# Editing an antibody Fv against alpha-tectorin

The target is a domain of chicken alpha-tectorin (UniProt Q9YH85): ASCIVSGYGHYLTFDGFSFDFQSSCALVLCTTIHGACERSDTFPTFTVTVTAKNEDRDTSLACVVKQVEVEVFNYYIVIHRAYKYTVMINNERLYLPLKLGQGKVNIFAFGFHIVVETDFGLKVVYDWKTFLSVTIPRSFQNLTYGLCGRYNGNPDDDLVAAGGTPRFGVTDFVQSWAKRDTFCR

The starting Fv, with heavy (HC) and light (LC) chains each numbered sequentially: VH: QVQLVQSGAEVKKPGSSVKVSCKASGYTFSSYLMSWVRQAPGQGLEWIGGIIPELGETNYNAKFQGRVTITVDKSTTTAYMELSSLRSEDTAVYFCAREPGKTYPLGMDVWGQGTTVTVSS VL: DIQMTQSPSSLSASVGDRVTITCKASQSIDSILAWYQQKPGKAPKFLIYAASSLQSGVPDRFSGSGSGTDFTLTISSLQPEDFATYFCQQLYWNPGTFGQGTKLEIK

Predicted complex (target, then binder):
């Protein structure tokens, strides 16, 4: 299943629920880590985080994806639109293509997209501008949290806040998935 | 042997559409993107758009957005470019060209022979 | 869109000459620049990628250099088969744009 972020702050969850929200916060799209100590030896853990920015140079453009972060295995991968065709890996900037851990993570360009693939089927595709997709295999059903939802076939429960109920609507949901170290609106 | 073989020349009337094919052989089709570039008589090269077969993603030059559709048929390893609402200034040679994927942006390493499209009344 | 400006637009040179063609980008493109050779009636031929790396099968009299905004293509000893039009293309910014071309004529 795929979760999509597209221009103008549009989100489509794994279960097909869509919503609009514009924020400059770093937001957790998809994580297998929920709560401070929740980790598992049974399946790989990862977190994908997106940071958007409002562009003011054209009134028809509301929002771009400024940065994508992928935390997986021992790698902290930062993809920033200002530094095309490079990524930060554990605070070191490297040119594409990259093969980490003998193929556990592959990062490469394909046309005007960057692709992060893992050996367990996580795939992140980003066009350096407005389009971001996160694809995960079926084995992660019911194991994911974040703006991409629960991946359980039920769009009605996709708005689970990080620490609470989704009854406060999209704004409360999105803000609950903002990283706490991000000073943002 | 890597080859891109394009369909034959076309003569079209203004307002009609043209669809040019590009048959690829000799390489792993999904590992490359396919782009389309045109060249009007006596002019330089103009990128029209491209497609990444593995991702199913297209990317079009804004000049052609709304008039161009690029597709692939993976089973025949053939790419297609369809340009609609033709005008006389669309008269050009149209090239397909592949670009290596799964790497770093390199350029268009193999080109088709070109397809002449003439738009006249 | 990024403008790619080639200089000169045309030049004439003799067999054996050293020839330099330049390409200037309107914004930095790092080193993500390709060079192509096109003979009349033919498709372009890929010469150089990543500003300075020679494509397989290209004679070593061809070389490229530069980064940022200013790039050069050099032919160290011009041969009769090098009569052609040369194009640069940037691939850093979407869409990838070509220079207007430099026509090289043999005297």
């Amino acid at each position: 299943a795929s979760c999509i972020v597209s221009g103008y702050g549009h989100y489509l969850t794994f279960d097909g629920f869509s919503f609009d929200f514009q924020s400059s916060c770093a937001l957790v799209l998809c994580t297998t880590i929920h709560g401070a100590c929740e980790r598992s030896d049974t399946f790989p853990t990862f977190t994908v985080t997106v940071t958007a920015k409002n562009e003011d140079r054209d009134t028809s453009l509301a929002c771009v994806v400024k940065q994508v972060e992928v935390e997986v295995f021992n790698y902290y991968i930062v993809i920033h639109r200002a530094y095309k065709y490079t990524v930060m890996i554990n605070n070191e900037r490297l040119y594409l293509p990259l093969k980490l851990g003998q193929g556990k993570v592959n990062i490469f360009a394909f046309g005007f997209h960057i692709v992060v693939e893992t050996d367990f089927g996580l795939k992140v595709v980003y066009d350096w501008k407005t389009f971001l997709s996160v694809t995960i295999p079926r084995s992660f059903q019911n194991l994911t949290y974040g703006l991409c939802g629960r991946y359980n076939g039920n769009p009605d429960d996709d708005l689970v806040a990080a620490g609470g109920t989704p009854r406060f609507g999209v704004t409360d949901f999105v803000q609950s998935w903002a990283k706490r170290d991000t000073f943002c609106r | 042997q890597v080859q891109l073989v394009q369909s034959g020349a076309e003569v079209k009337k203004p307002g009609s559409s043209v669809k040019v094919s590009c048959k690829a052989s000799g390489y792993t089709f999904s590992s490359y993107l396919m782009s389309w570039v045109r060249q009007a008589p006596g002019q330089g090269l103009e990128w029209i758009g491209g497609i990444i077969p593995e991702l199913g993603e297209t990317n079009y030059n804004a000049k052609f957005q709304g008039r161009v559709t690029i597709t692939v048929d993976k089973s025949t390893t053939t790419a297609y470019m369809e340009l609609s609402s033709l005008r006389s200034e669309d008269t050009a040679v149209y090239f397909c060209a592949r670009e290596p994927g799964k790497t770093y942006p390199l350029g268009m390493d193999v080109w088709g022979q070109g397809t002449t499209v003439t738009v006249s009344s | 869109d990024i403008q790619m400006t080639q200089s000169p637009s045309s030049l004439s040179a003799s067999v054996g000459d050293r020839v330099t063609i330049t390409c200037k980008a309107s914004q930095s493109i790092d080193s993500i620049l390709a060079w192509y050779q096109q003979k009349p009636g033919k498709a372009p031929k890929f010469l150089i990628y990543a500003a300075s790396s020679l494509q397989s099968g290209v004679p070593d009299r061809f070389s490229g250099s530069g980064s940022g905004t200013d790039f050069t293509l050099t032919i160290s000893s011009l041969q009769p088969e090098d009569f052609a039009t040369y194009f640069c293309q940037q691939l850093y910014w979407n869409p990838g744009t070509f220079g207007q071309g430099t026509k090289l004529e043999i005297k």

All structures and outcomes here are computed predictions, untested by experiment.

## HC tyrosine 32 to aspartate, threonine 103 to serine and tyrosine 104 to histidine

In the starting design, our first reference, HC Tyr32 grazes target Phe110, HC Thr103 shares a backbone hydrogen bond with target Ala109, and HC Tyr104 rests against target Leu96.

With all three edited, the variant ranks far worse and cannot be placed reliably on the target. Each replacement offers less hydrophobic surface, which may matter, but no single edit can be blamed.

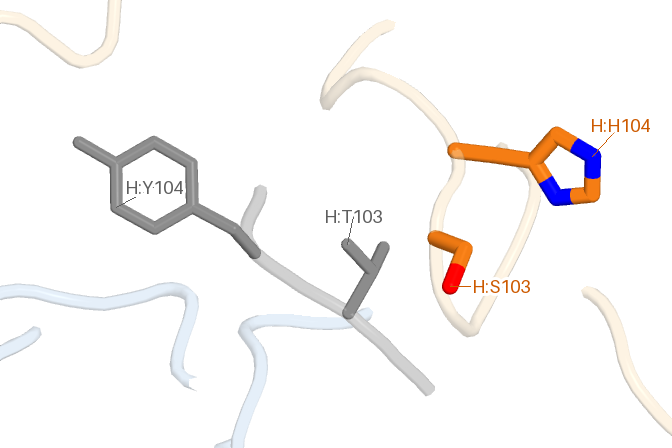
HC threonine 103 to serine and tyrosine 104 to histidine, with the old binder overlaid on the new pose, old side chains gray, new ones orange and no target residues (otherwise blue) near enough to draw. The close-ups each come from a single predicted structure, whose polar contacts are dashed; a bond that most other predictions lack is treated as absent in the text.

## LC glycine 96 to asparagine

LC Gly96, in CDR-L3, makes only glancing contact with target Phe112. Asparagine is predicted to impair binding severely, and the binding mode becomes uncertain. The loop may need glycine's small size or backbone freedom.

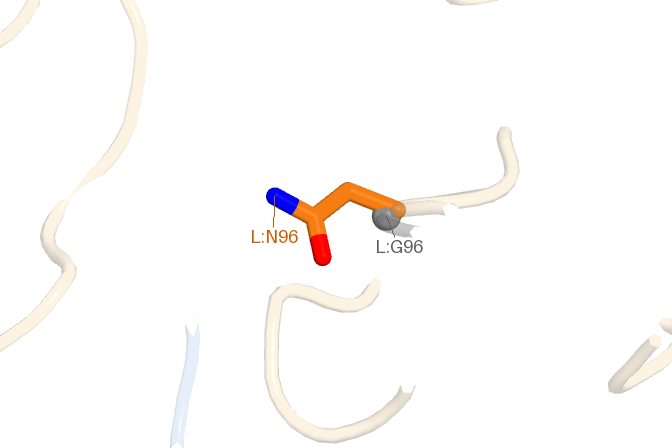
LC glycine 96 to asparagine, with the old binder overlaid on the new pose and no target residue within drawing range.

## LC aspartate 30 to methionine

LC Asp30, in CDR-L1, just brushes target Tyr95. Predicted affinity falls sharply with methionine, and no dependable complex emerges. So faint an original contact does not explain the loss.

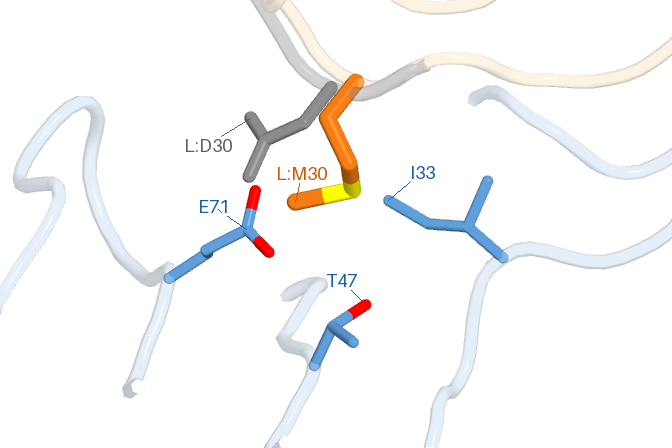
LC aspartate 30 to methionine, with the old binder overlaid on the new pose beside target Ile33, Thr47 and Glu71.

## HC proline 105 to serine

The ring of HC Pro105, in CDR-H3, lies against target Tyr85. Serine ranks far worse, leaving the starting design as the reference. The variant's placement is unreliable, but losing proline plausibly removes a nonpolar contact and loosens the loop.

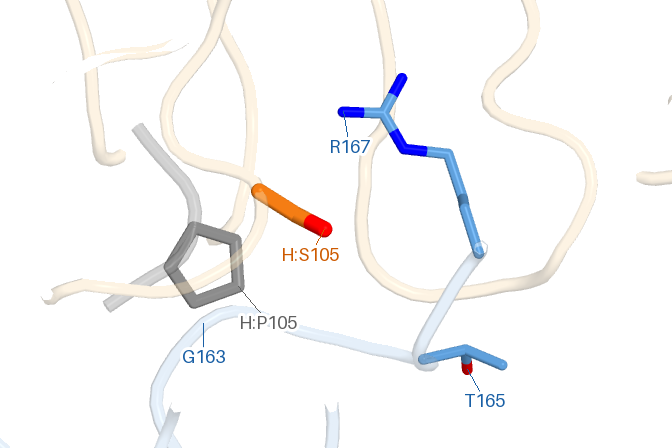
HC proline 105 to serine, with the old binder overlaid on the new pose beside target Gly163, Thr165 and Arg167.

## HC glutamate 57 to phenylalanine

HC Glu57, in CDR-H2, only skims target His113 and Phe131. Phenylalanine is predicted to improve binding, and this variant becomes the reference.

The new ring settles against target His113, Val125 and Phe131. This largely aromatic and nonpolar patch probably suits a hydrophobic ring better than a carboxylate, which is costly to pull out of water.

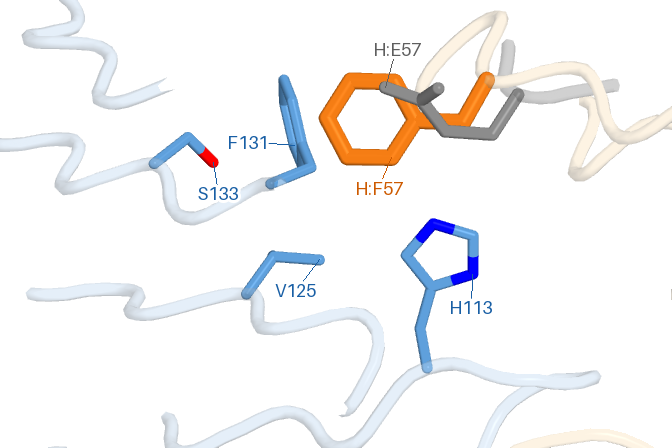
HC glutamate 57 to phenylalanine, with target His113, Val125, Phe131 and Ser133.

## HC lysine 102 to serine

In CDR-H3, HC Lys102 lies along target Phe108 and Phe110, while its backbone hydrogen-bonds to that of target Ala109. Serine is predicted to be highly damaging, with no trustworthy bound arrangement. Lysine carries its charge at the end of a long hydrocarbon stem, and serine is probably too short to replace that stem against the rings.

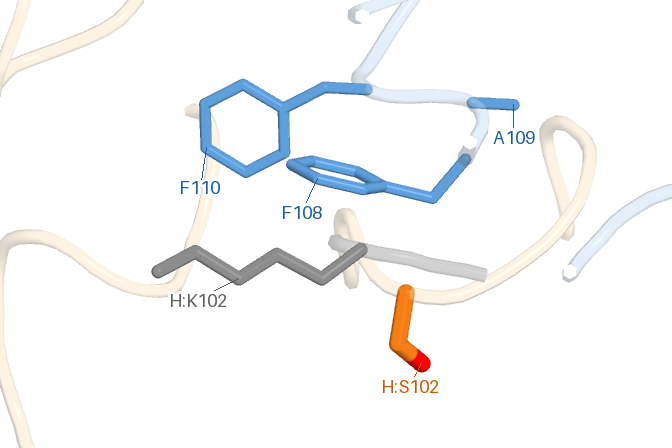
HC lysine 102 to serine, with target Phe108, Ala109 and Phe110.

## HC lysine 102 to valine

This edit puts a branched, nonpolar residue where HC Lys102 meets target Phe108 and Phe110. The variant ranks far below the reference, and its position on the target is unresolved. Hydrophobicity alone seems insufficient, perhaps because valine lacks the reach.

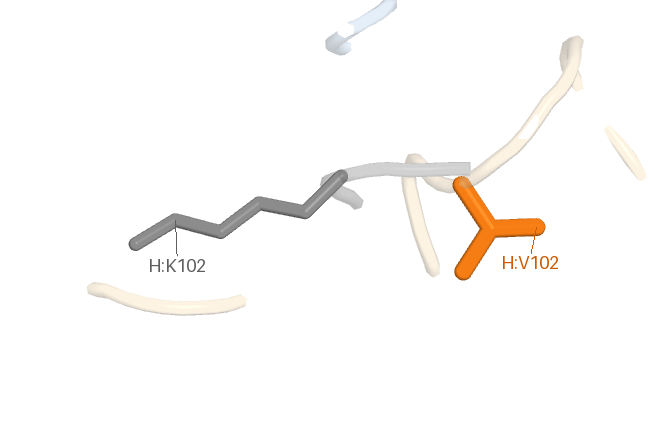
HC lysine 102 to valine, with the old binder overlaid on the new pose and no target residue close enough to show.

## LC tryptophan 93 to methionine

LC Trp93, in CDR-L3, leans on target Lys84. Methionine is predicted to be tolerated, ranking about level with the reference, which keeps its tryptophan.

Methionine preserves the Lys84 contact, suggesting that an aromatic ring is optional here. Elsewhere, HC Asn59 gains contact with target Phe112 and a hydrogen bond to target His113, and HC Tyr104 meets target Tyr85, without net benefit.

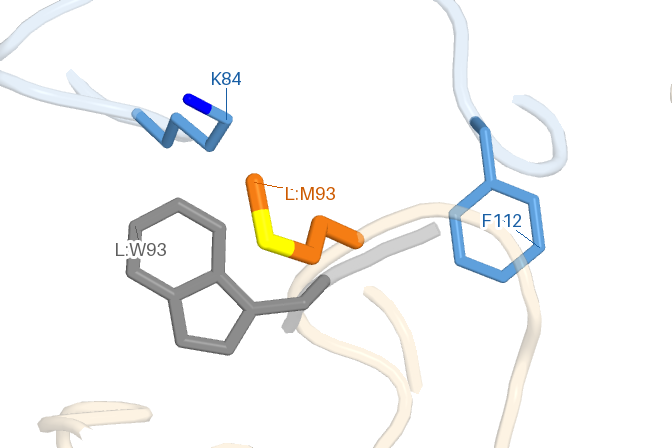
LC tryptophan 93 to methionine, with target Lys84 and Phe112.

## HC lysine 102 to arginine

Here HC Lys102, beside target Phe108 and Phe110, gives way to another positively charged residue. Predicted affinity rises slightly, and the edit joins HC Phe57 in the reference.

Arginine keeps both ring contacts and the backbone bond to target Ala109, and adds a salt bridge to target Glu117. Together with serine and valine, this suggests that length matters most, with the charge pair a small bonus.

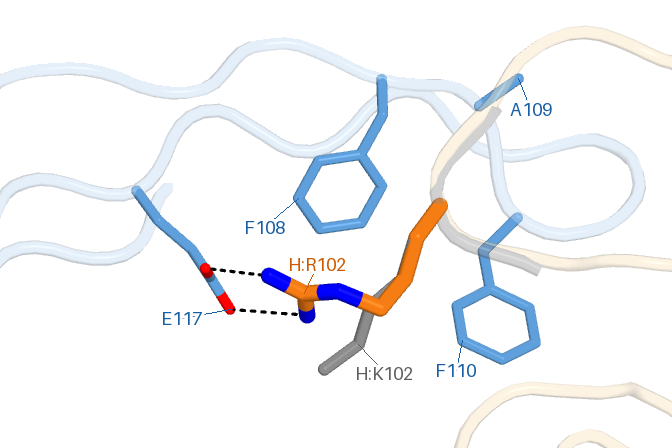
HC lysine 102 to arginine, with target Phe108, Ala109, Phe110 and Glu117.

## HC leucine 33 to glutamate

HC Leu33, in CDR-H1, sits against target Phe110. The glutamate variant ranks much worse and is set aside.

Glutamate touches target Phe110 and Gly111, but HC Arg102 loses its own Phe110 contact and its salt bridge, and HC Phe57 leaves target His113. Contacts gained elsewhere do not compensate. A likely cause is the cost of burying charge against a nonpolar surface.

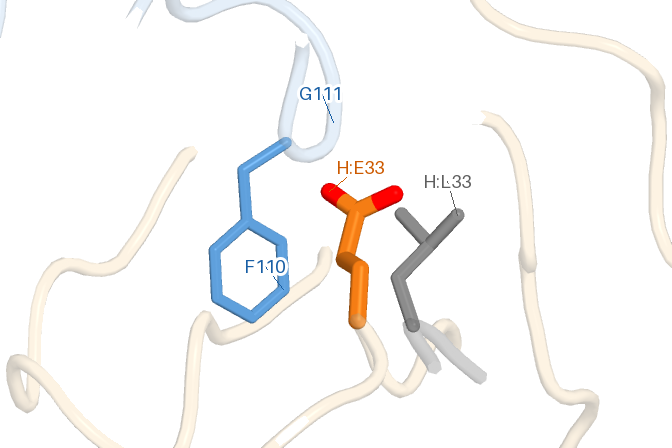
HC leucine 33 to glutamate, with target Phe110 and Gly111.

## HC proline 105 to tyrosine

An aromatic side chain now replaces HC Pro105 next to target Tyr85. Predicted affinity drops steeply, and the model finds no convincing fit. Since both small serine and bulky tyrosine fare poorly, proline's compact shape and constrained backbone are probably what count.

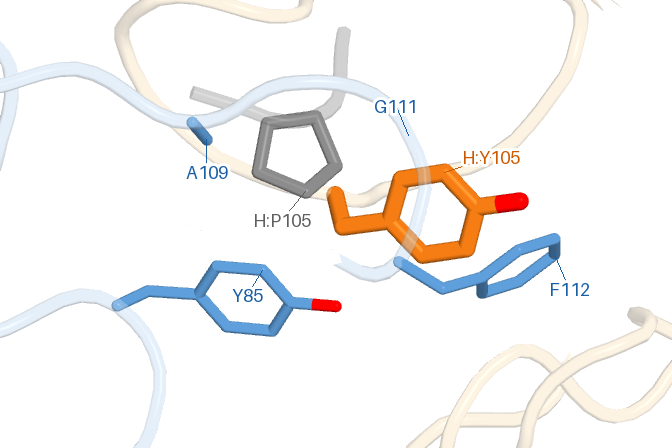
HC proline 105 to tyrosine, with target Tyr85, Ala109, Gly111 and Phe112.

## HC leucine 33 to phenylalanine

The reference still has HC Leu33 in contact with target Phe110. Phenylalanine is predicted to be advantageous and is carried forward.

The ring covers target Phe110 and Gly111. Glutamate reaches the same residues, so the benefit likely comes from meeting them with a broad nonpolar face. Nearby, HC Asn59 now touches target Phe112 and hydrogen-bonds to its backbone, while HC Phe57 trades target His113 for Ser133.

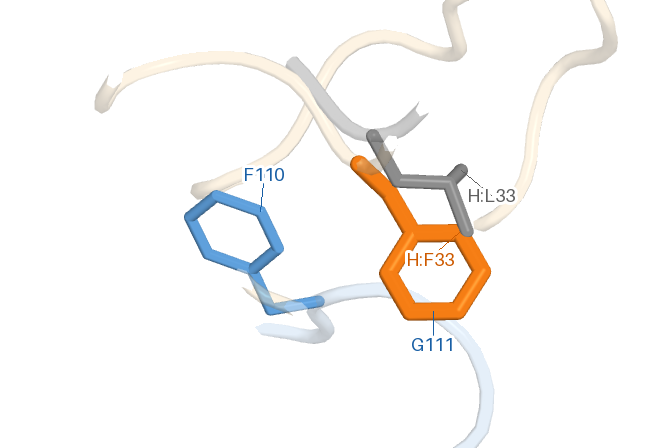
HC leucine 33 to phenylalanine, with target Phe110 and Gly111.

## HC asparagine 59 to phenylalanine

HC Asn59, in CDR-H2, nestles against target Phe112 and hydrogen-bonds to both that residue's backbone and target His113. Phenylalanine is predicted to impair binding greatly, so asparagine stays.

The ring contacts target Phe112, His113 and Asp127 but makes neither hydrogen bond. Leaving those polar groups unpartnered probably outweighs the gains, which include a salt bridge from HC Glu54 to target Lys123.

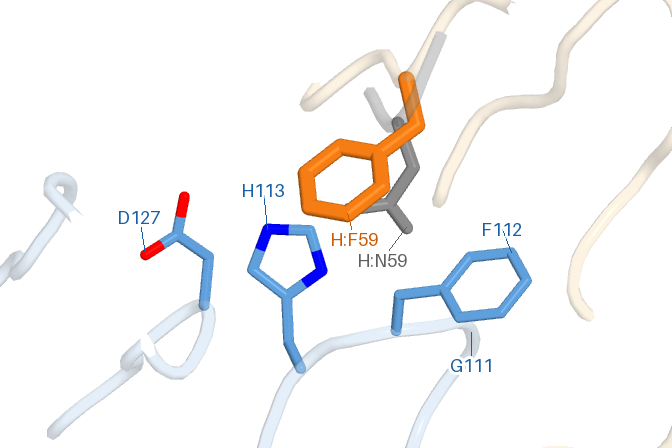
HC asparagine 59 to phenylalanine, with target Gly111, Phe112, His113 and Asp127.

## HC tyrosine 32 to tryptophan

HC Tyr32, in CDR-H1, has only marginal contact with target Phe110. Tryptophan leaves predicted affinity essentially unchanged, and the reference stands.

The larger ring still only grazes Phe110, which may be why it adds nothing. HC Glu54 pairs with target Lys123 but also approaches the like-charged target Glu117, and HC Phe57 loses target Ser133.

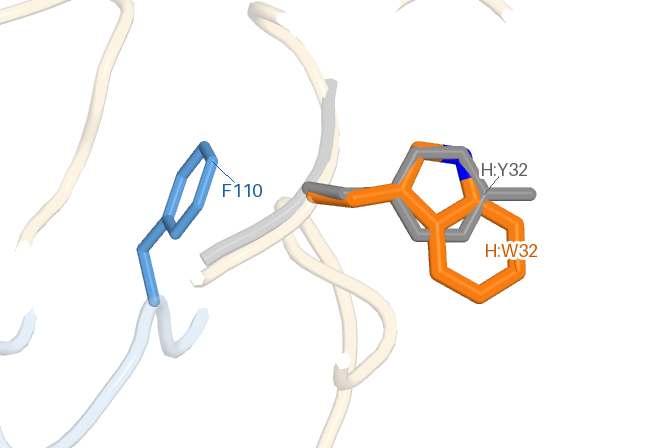
HC tyrosine 32 to tryptophan, with target Phe110.

## The resulting design

The best variant combines HC leucine 33 to phenylalanine, glutamate 57 to phenylalanine and lysine 102 to arginine. It ranks far better than the start, and its interface is modelled with confidence.

Its sequence is: VH: QVQLVQSGAEVKKPGSSVKVSCKASGYTFSSYFMSWVRQAPGQGLEWIGGIIPELGFTNYNAKFQGRVTITVDKSTTTAYMELSSLRSEDTAVYFCAREPGRTYPLGMDVWGQGTTVTVSS VL: DIQMTQSPSSLSASVGDRVTITCKASQSIDSILAWYQQKPGKAPKFLIYAASSLQSGVPDRFSGSGSGTDFTLTISSLQPEDFATYFCQQLYWNPGTFGQGTKLEIK

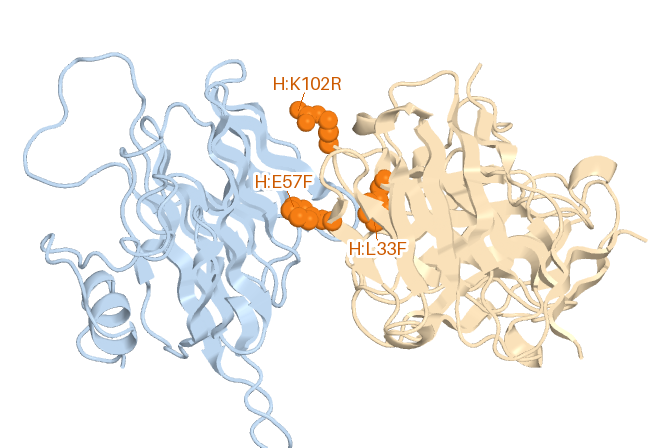
The whole final complex, with the target pale blue, the binder pale orange and side chains that differ from the start as orange spheres.

## What this target wants

The predictions favor a binder built around the target stretch from Phe108 to His113. They prefer phenylalanine at HC 33, against target Phe110 and Gly111, and at HC 57, on the neighboring patch of target Val125 and Phe131. HC 102 does best with a long, positive side chain, ideally arginine reaching target Glu117, and HC 59 with a hydrogen-bonding asparagine.

In CDR-H3, the favored designs keep the backbone bonds to target Ala109 and HC Pro105 against target Tyr85. LC Ile32, Tyr92 and Trp93 cover the target's Lys84 and Tyr85 loop, though only Trp93 is varied here, and it accepts methionine.

The predictions argue against shortening HC 102, placing negative charge at HC 33, putting a nonpolar ring at HC 59 or replacing HC Pro105. They also favor keeping LC Asp30 and Gly96, however light their contacts look.